A glutamate in a loop just past a helix stood out at the binding site on this target, ubiquitin from Halobacillus salinus. Several residues of the starting binder, an antibody Fv, converged on it. Nothing was measured at the bench, and every structure and outcome here came from a structure prediction model.

Target sequence: MYIQVTVDLKHYNQDEIDLRLSDHTTISRLIDLAFQVQEVANKPRDGGWVKIANKRIVCNGSDTLESGGVTSGDRIEIL

Starting Fv: VH: EVQLQQSGTVLARPGTSVKMSCKASGYVFTSGHMHWVKQRPGQGLEWIGSILPSEGIANYKQKFKGKAKLTAVTSASTAYMEVNSLTNEDSAVYYCTRSDGGIIGAYWGQGTLVTVSA VL: DIQMTQTTSSLSASLGDRVTIGCRASQDIRNYLNWYQQKPDGAVRLLIYYASNLQSGVPSRFSGSGSGTHFSLTISNLEQEDIGTYFCHQGWSTPRTFGSGTKLEIK

Co-folded model of the target and the binder:
Amino acid sequence: MYIQVTVDLKHYNQDEIDLRLSDHTTISRLIDLAFQVQEVANKPRDGGWVKIANKRIVCNGSDTLESGGVTSGDRIEIL
Amino acid sequence: EVQLQQSGTVLARPGTSVKMSCKASGYVFTSGHMHWVKQRPGQGLEWIGSILPSEGIANYKQKFKGKAKLTAVTSASTAYMEVNSLTNEDSAVYYCTRSDGGIIGAYWGQGTLVTVSA
Amino acid sequence: DIQMTQTTSSLSASLGDRVTIGCRASQDIRNYLNWYQQKPDGAVRLLIYYASNLQSGVPSRFSGSGSGTHFSLTISNLEQEDIGTYFCHQGWSTPRTFGSGTKLEIK
């Protein structure tokens, strides 16, 4: 099932982006895609941690969007 | 021999749209971003945005969101930019330029001149 | 947005001269600074990437230096073909931004 999320890259000095992804996508893959899209100069931190800001949930890179409880409209802050 | 061949000069009326192209050769089109840059007469360079052709995802400078639309057709190795609701302020040379290994602006097209007049 | 400042808008020099063009960033961009040359006919090419690396095919009389917020492009043994406008550019954050350009003329 495809969902639409906002990815917040403020810790990496980039504008936020909106992505439409399968909810089977891993958090690690979401981070890689966001960094690729924005041509981020520095590398993401190990572990692939994100915060689902509107739900106050933290997930790591091995979770899927679905297993992390991510739904359309969520805001994902890459830590 | 990377080459970026841009479409020809456009003479347009205010309120219309223009779609210009950037055909790439000499490299794997999906391997890096295509950026678009605006230069008004006698002025400097202004970044419009970029597209990642492998994903079809574009990013824009805020002032160009809704004004410019970036697309790519990977089977034709061609990136496109459409600029809508043209005004005199859109009269400029528009360049495409590609990233190579994270290096923005590694290769440039020759530019497309757009002139908007009544 | 990161502002890129080139305080010298035009520069006039003689053949064989050494010229230096400066560029300042409004915040630390590490070494993510490129230099581009725009010829009078409008053609643009990359000269220097990551502050100091010479692009393939660019003459070795071009060199770049600096990091953080202060950068410079140096052209030694100025030649007629070096006429044009030189732009710095930051690749550190979005939106990507250019300096206003420094036009180089030969006396």

Binder residues carry H: or L: for the heavy or light chain and are numbered sequentially along each chain, not by an antibody scheme. Residues without a prefix belong to the target.

The glutamate was Glu39. The site also took in helical residues Arg29, Leu33 and Gln36 to Gln38, loop residues Asn13 to Glu16, Ala41 and Asn42, and strand residues Ile17 and Leu19. Each mutant was built on the current lead, initially the starting Fv, and compared with it.

## Mutant 1: H:H33N

Placed in the starting Fv, H:H33N shifted predicted binding strongly in the favorable direction. In CDR-H1, H:His33 had hydrogen-bonded to the backbone of Gln36 and Val37 and rested against Glu39. The asparagine did the same, while L:Thr94 lost a hydrogen bond to Gln14.

The contacts therefore did not explain the gain. A small, neutral amide may simply have met the backbone at the helix end more comfortably than an imidazole ring. This mutant became the current lead.

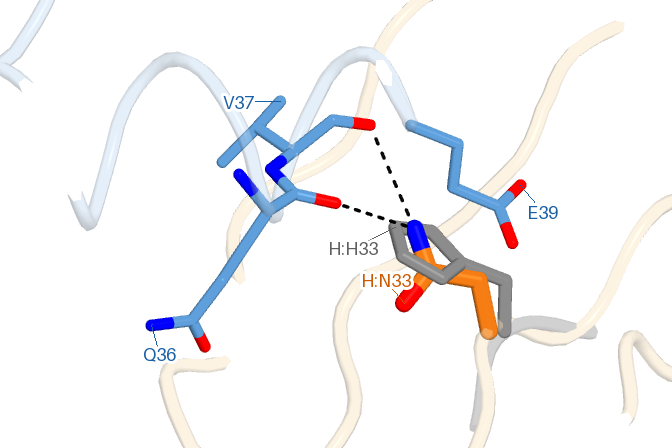
H:H33N beside Gln36, Val37 and Glu39, with the old side chain in gray, the new one in orange and target residues in blue. In every panel, a dashed line is a polar contact in that particular model; the discussion ignores those that don't recur across predictions.

## Mutant 2: H:S99K

The CDR-H3 swap H:S99K greatly weakened modelled binding. H:Ser99 had hydrogen-bonded to Glu39, and the lysine lay against that glutamate and formed a salt bridge. L:Thr94 and L:Arg96 gained hydrogen bonds to Gln14, while L:Tyr32 lost one that it made to the Ala41 backbone in the lead.

Opposite charges were not enough, probably because a long side chain crowded a space suited to a short one. The swap was dropped.

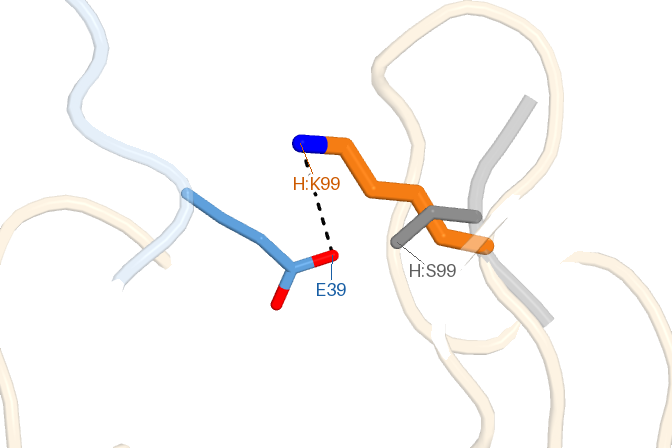
H:S99K next to Glu39.

## Mutant 3: H:S99W

For H:S99W, predicted affinity was far lower than for the current lead. The indole pressed against Glu39 without the serine's hydrogen bond. H:Asn33 gained a bond to Glu39 but lost its bond to the Val37 backbone, H:Ile57 left Leu33, and H:Asn59 no longer nestled against Gln38.

That pattern suggested that bulk at H:99 disturbed the heavy chain's seat on the helix. The serine stayed.

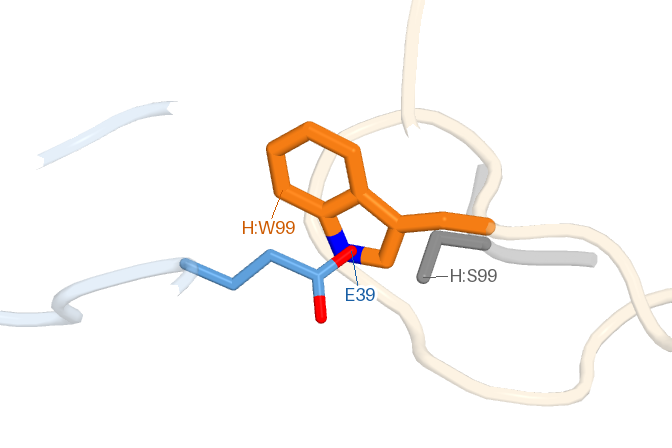
H:S99W with Glu39.

## Mutant 4: L:S93G and L:T94P

According to the structural model, L:S93G with L:T94P sharply decreased binding. In CDR-L3, L:Ser93 had leaned on Asn13, whereas glycine only grazed Asn13 and Gln14. L:Thr94 had hydrogen-bonded to Gln14 through its own backbone and also to the backbone of Asp15. Proline merely lay against both.

Proline has neither a backbone NH nor a hydroxyl, which could account for the missing bonds, and glycine may have loosened the loop. Neither swap could be blamed alone, and both were discarded.

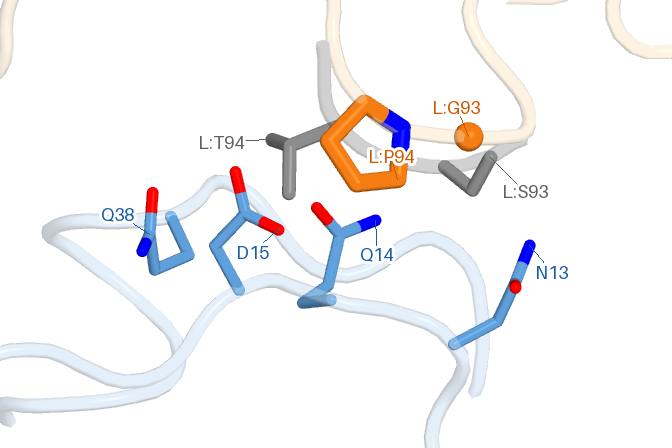
L:S93G and L:T94P opposite Asn13, Gln14, Asp15 and Gln38.

## Mutant 5: H:N59R and L:T94V

Together, H:N59R and L:T94V made predicted binding much weaker. H:Asn59, in CDR-H2, had hydrogen-bonded to Gln38, but the arginine settled against Val37. The valine at L:94 lost the threonine's bonds to Gln14 and Asp15 and only brushed Gln38.

The pose also moved. L:Arg30 reached Asn13 and H:Ile104 met Glu39, while H:Asn33 and H:Leu52 lost contacts with Val37 and H:Ile57 left Leu19. Losing polar anchors on both chains may have let the Fv slide, though each swap's share was unknown. The lead was unchanged.

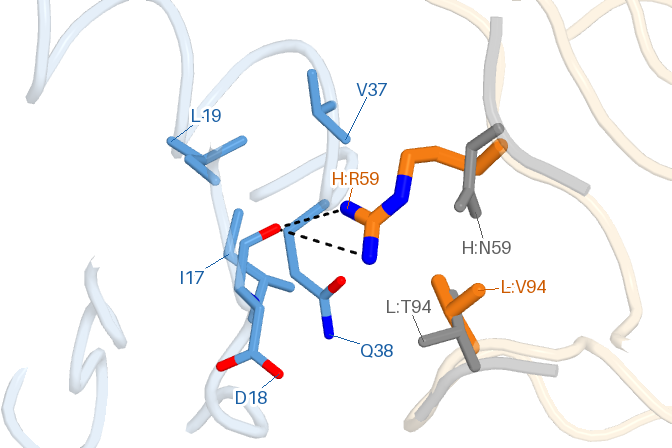
H:N59R and L:T94V near Ile17, Asp18, Leu19, Val37 and Gln38, with the old binder laid onto the new pose.

## Mutant 6: H:N33D and H:I57T

Introduced into the current lead, H:N33D and H:I57T shifted computed binding very unfavorably. The model could not place this Fv reliably, so no new contacts could be read.

H:Asn33 had bonded to the helix backbone beside Glu39, where an aspartate would bring like charges together. H:Ile57 had covered Leu19, Leu33 and Val37, a hydrophobic patch less suited to a smaller, polar threonine. Either swap could have been responsible, and neither was kept.

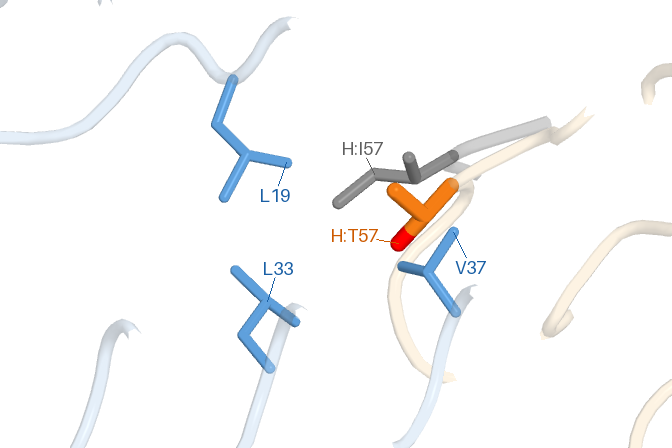
H:I57T near Leu19, Leu33 and Val37, with the mutant laid onto the earlier design's pose.

## Mutant 7: H:L52D

In CDR-H2, H:L52D severely weakened predicted binding. H:Leu52 had rested on Gln36 and Val37, and with aspartate there the model found no dependable arrangement of the complex.

Burying a carboxylate against valine costs it its water and offers no partner in return, a likely reason for the loss. The leucine was retained.

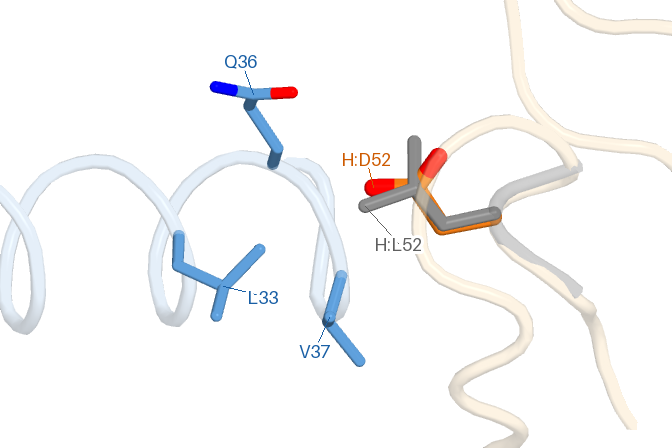
H:L52D beside Leu33, Gln36 and Val37, with the mutant laid onto the earlier design's pose.

## Mutant 8: H:S50Y

Relative to the current lead, H:S50Y had much lower modelled affinity. H:Ser50, in CDR-H2, had scarcely reached Val37. The tyrosine lay against Val37 and Gln38 and hydrogen-bonded to the backbone of the first and to the second. H:Asn33 and L:Thr94 also gained bonds, though H:Asn59 lost its packing with Gln38.

The richer contacts did not explain the result. The ring may have strained an already close fit, and it was not carried forward.

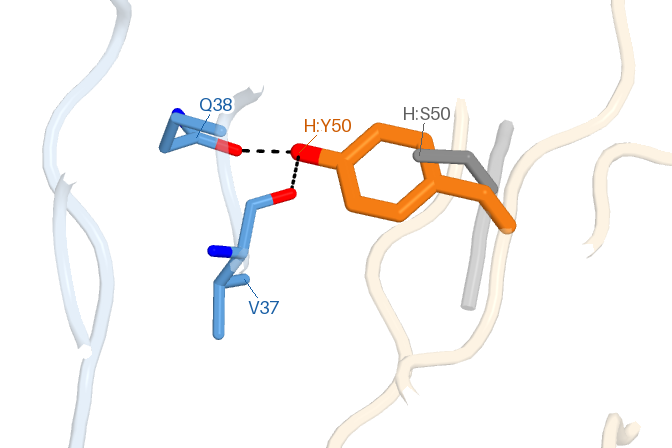
H:S50Y against Val37 and Gln38.

## Mutant 9: L:R96Y

The model indicated that L:R96Y decreased binding by a wide margin. L:Arg96, in CDR-L3, had hydrogen-bonded to the backbone of both Gln38 and Glu39, and tyrosine kept only the Gln38 link. New bonds from L:Ser93 to Asn13 and L:Thr94 to Gln14 appeared, while L:Tyr32 lost its bond to Ala41.

A guanidinium can donate to neighboring carbonyls at once, and its charge suits an acidic surface. A phenol presumably could not match this, so the arginine stayed.

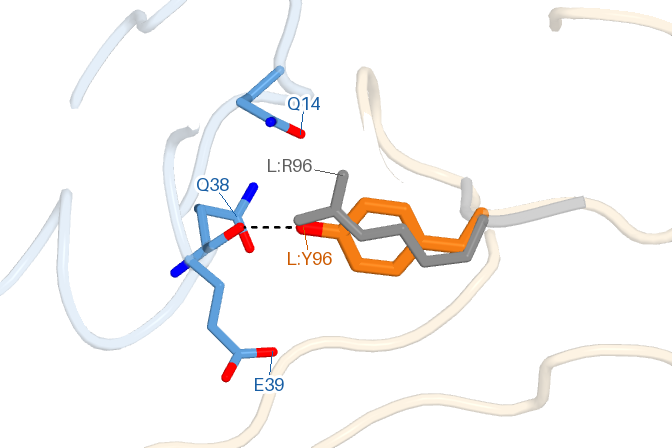
L:R96Y with Gln14, Gln38 and Glu39.

## Mutant 10: H:N59Y

H:N59Y made predicted binding stronger. The asparagine had contacted only Gln38. The tyrosine gave up that hydrogen bond but spread across Asp15, Ile17 and Gln38 and hydrogen-bonded to Asp15. L:Thr94 now bonded to Gln38 and Gln14, while H:Ile57 lost Leu33 and L:Tyr32 lost its bond to Ala41.

This position apparently had room for a ring, which bridged the target's helix, strand and loop while its hydroxyl found a polar partner. The mutant became the current lead.

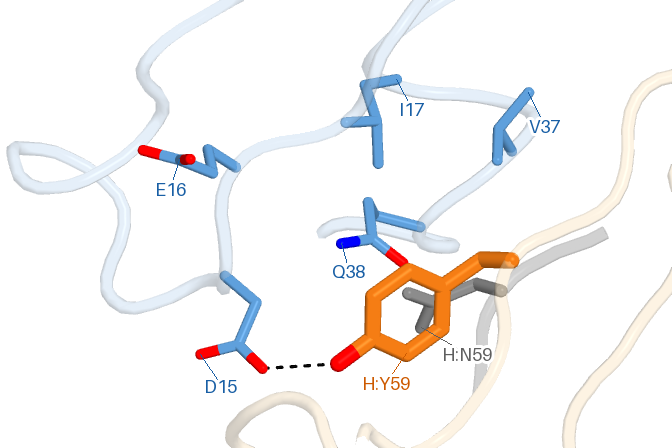
H:N59Y among Asp15, Glu16, Ile17, Val37 and Gln38.

## Mutant 11: L:R96Y

Placed this time in the lead carrying H:Tyr59, L:R96Y shifted predicted binding heavily in the unfavorable direction. Again the tyrosine reached the Gln38 backbone but lost the arginine's bond to the Glu39 backbone.

No other contacts changed, which pointed more directly to the arginine's own bonding and charge as the cause. The swap was set aside.

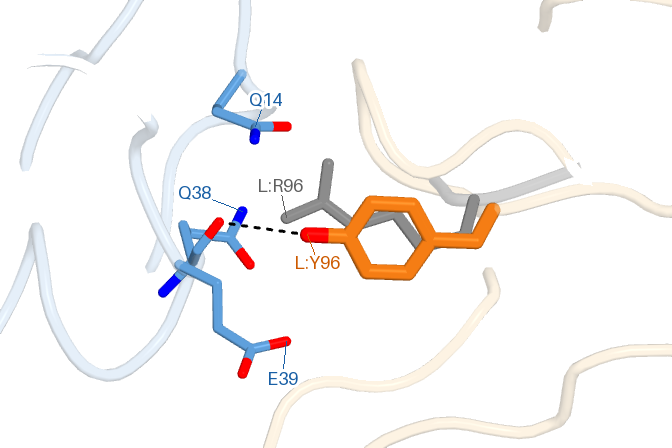
L:R96Y near Gln14, Gln38 and Glu39.

## Mutant 12: L:Y32L and L:N53K

L:Y32L in CDR-L1, paired with L:N53K in CDR-L2, strengthened modelled binding. The leucine sat against Ala41 as the tyrosine had. Neither asparagine nor lysine at L:53 made a lasting contact with the target.

The contacts left the gain unexplained. Leucine is a reasonable partner for an alanine methyl, and lysine might help at a distance against an acidic site, but neither was tested alone. Both were carried into the current lead.

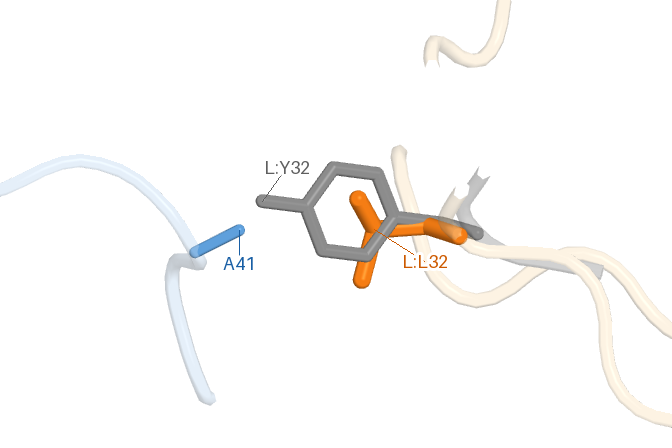
L:Y32L beside Ala41.

## Mutant 13: H:S99A

Predicted affinity for H:S99A was similar to that of the current lead. Alanine lost the serine's hydrogen bond to Glu39 and hardly reached that residue.

Taken with the lysine and tryptophan mutants, this suggested that small size mattered more at H:99 than the hydroxyl did. With no advantage from the swap, the lead kept its serine.

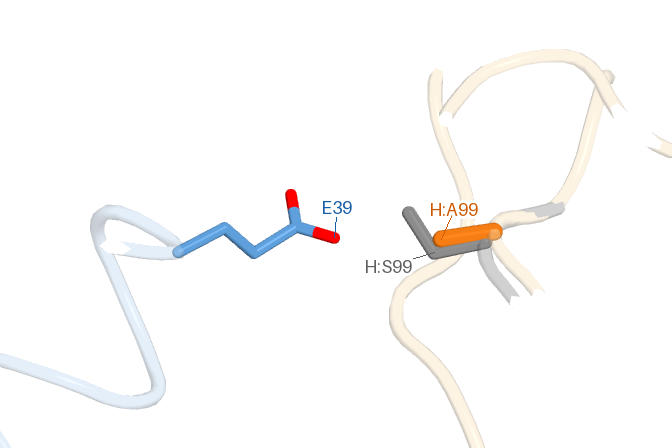
H:S99A next to Glu39.

## Mutant 14: L:P95N

In the structural model, L:P95N decreased binding substantially. L:Pro95 had only skimmed Asp15, and the asparagine made no persistent contact. Yet the pose changed: H:Leu52 left Val37, and H:Ile57 left both Val37 and Leu19. H:Tyr59 came against Val37, H:Asn33 bonded to Glu39 and L:Arg30 met Asn13.

The proline probably mattered by shaping CDR-L3 between L:Thr94 and L:Arg96. It was left in place.

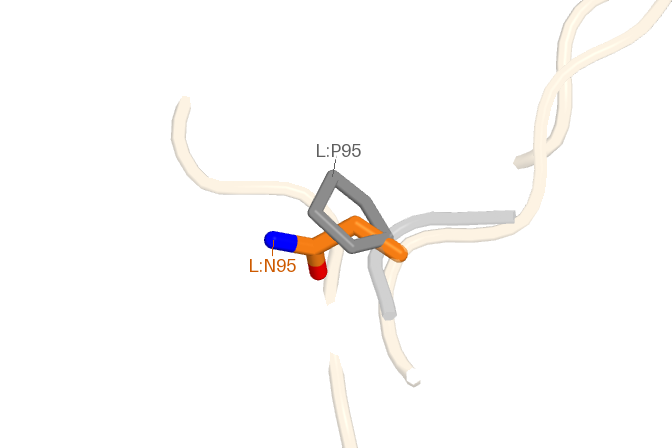
L:P95N, with the old binder laid onto the new pose and no target residue near enough to draw.

## Mutant 15: L:R96F

L:R96F made computed binding far weaker. Phenylalanine lay against Glu39 but made none of the arginine's bonds to the Gln38 and Glu39 backbone. H:Asn33, H:His35 and H:Ile104 gained contacts with Glu39, while L:Trp92 lost Ala41.

As with tyrosine, an aromatic ring seemed a poor substitute for a charged hydrogen-bond donor. The lead stood.

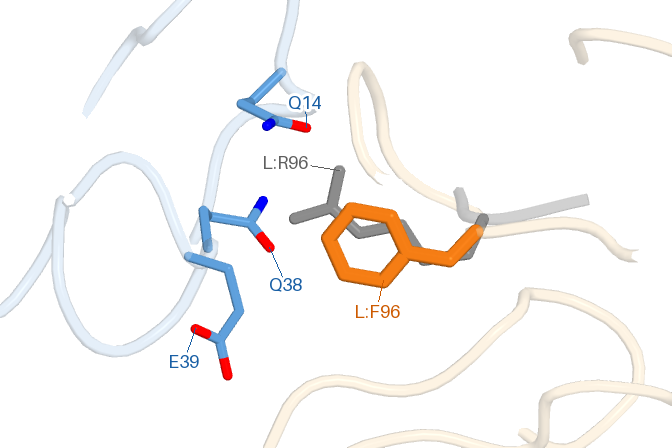
L:R96F with Gln14, Gln38 and Glu39.

## Mutant 16: H:Y59M and H:S99R

Added to the current lead, H:Y59M and H:S99R moved predicted binding a long way in the unfavorable direction. Methionine touched Val37 and Gln38 but lost the tyrosine's reach to Asp15 and Ile17. Arginine replaced the serine's hydrogen bond to Glu39 with a salt bridge.

The arginine echoed the lysine result, consistent with crowding at H:99, but the swaps' effects could not be separated. Both were dropped.

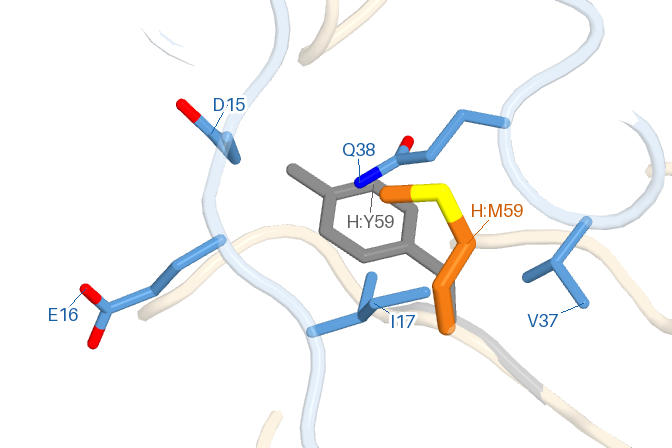
H:Y59M among Asp15, Glu16, Ile17, Val37 and Gln38.

## Mutant 17: H:N33D

On its own, the CDR-H1 swap H:N33D greatly weakened predicted binding. The asparagine had bonded to the Gln36 and Val37 backbone and touched Glu39, whereas the aspartate mutant had no trustworthy placement.

The two side chains are nearly the same size, so chemistry was the likely cause: aspartate cannot donate to backbone carbonyls and would repel Glu39. This swap may have sufficed to undo mutant 6, leaving the effect of H:I57T unknown. It was not kept.

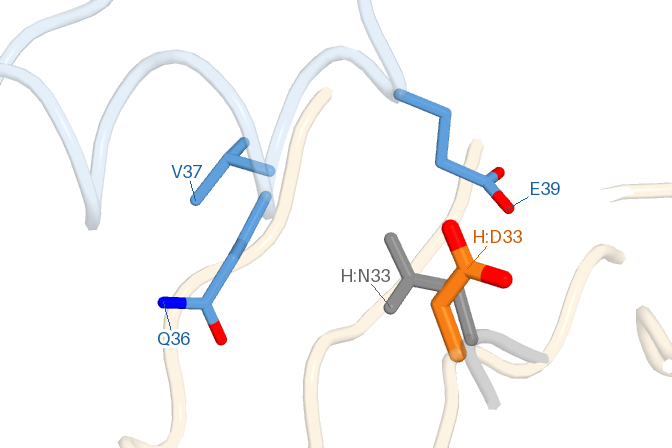
H:N33D beside Gln36, Val37 and Glu39, with the mutant laid onto the earlier design's pose.

## The final lead

The best design was mutant 12, carrying H:H33N, H:N59Y, L:Y32L and L:N53K. It was predicted to bind far better than the starting Fv, and its interface was modelled with confidence.

Final Fv: VH: EVQLQQSGTVLARPGTSVKMSCKASGYVFTSGNMHWVKQRPGQGLEWIGSILPSEGIAYYKQKFKGKAKLTAVTSASTAYMEVNSLTNEDSAVYYCTRSDGGIIGAYWGQGTLVTVSA VL: DIQMTQTTSSLSASLGDRVTIGCRASQDIRNLLNWYQQKPDGAVRLLIYYASKLQSGVPSRFSGSGSGTHFSLTISNLEQEDIGTYFCHQGWSTPRTFGSGTKLEIK

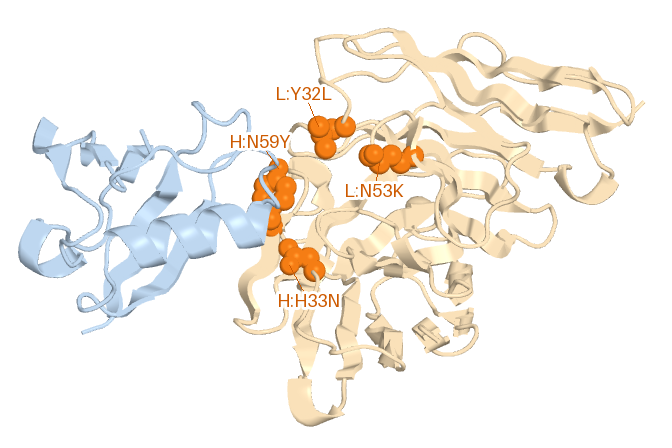
The whole final complex, with the target in pale blue, the binder in pale orange and side chains that differ from the start as orange spheres.

## What the target wanted

The predictions favored hydrogen-bond donors around the helix end and Glu39: a compact, neutral asparagine at H:33, arginine at L:96, and a small residue, serine or alanine, at H:99. H:His35 also bonded to Glu39 and H:Glu55 formed a salt bridge with Arg29, but neither was varied.

Over Val37, they favored hydrophobic cover from H:Leu52, supported by H:Ile57, with tyrosine at H:59 extending to Asp15 and Ile17. Along the Asn13 to Asp15 loop, the preferred designs kept L:Trp92 (never varied), L:Ser93 and the hydrogen-bonding L:Thr94, with L:Pro95 apparently holding their shape. L:Leu32 and L:Lys53 were favored as a pair.

The predictions argued against aspartate at H:33 or H:52, bulk at H:50 or H:99, aromatic rings at L:96, and replacing L:Pro95. Extra hydrogen bonds or a salt bridge to Glu39 did not raise predicted affinity where the side chain seemed too large for its place.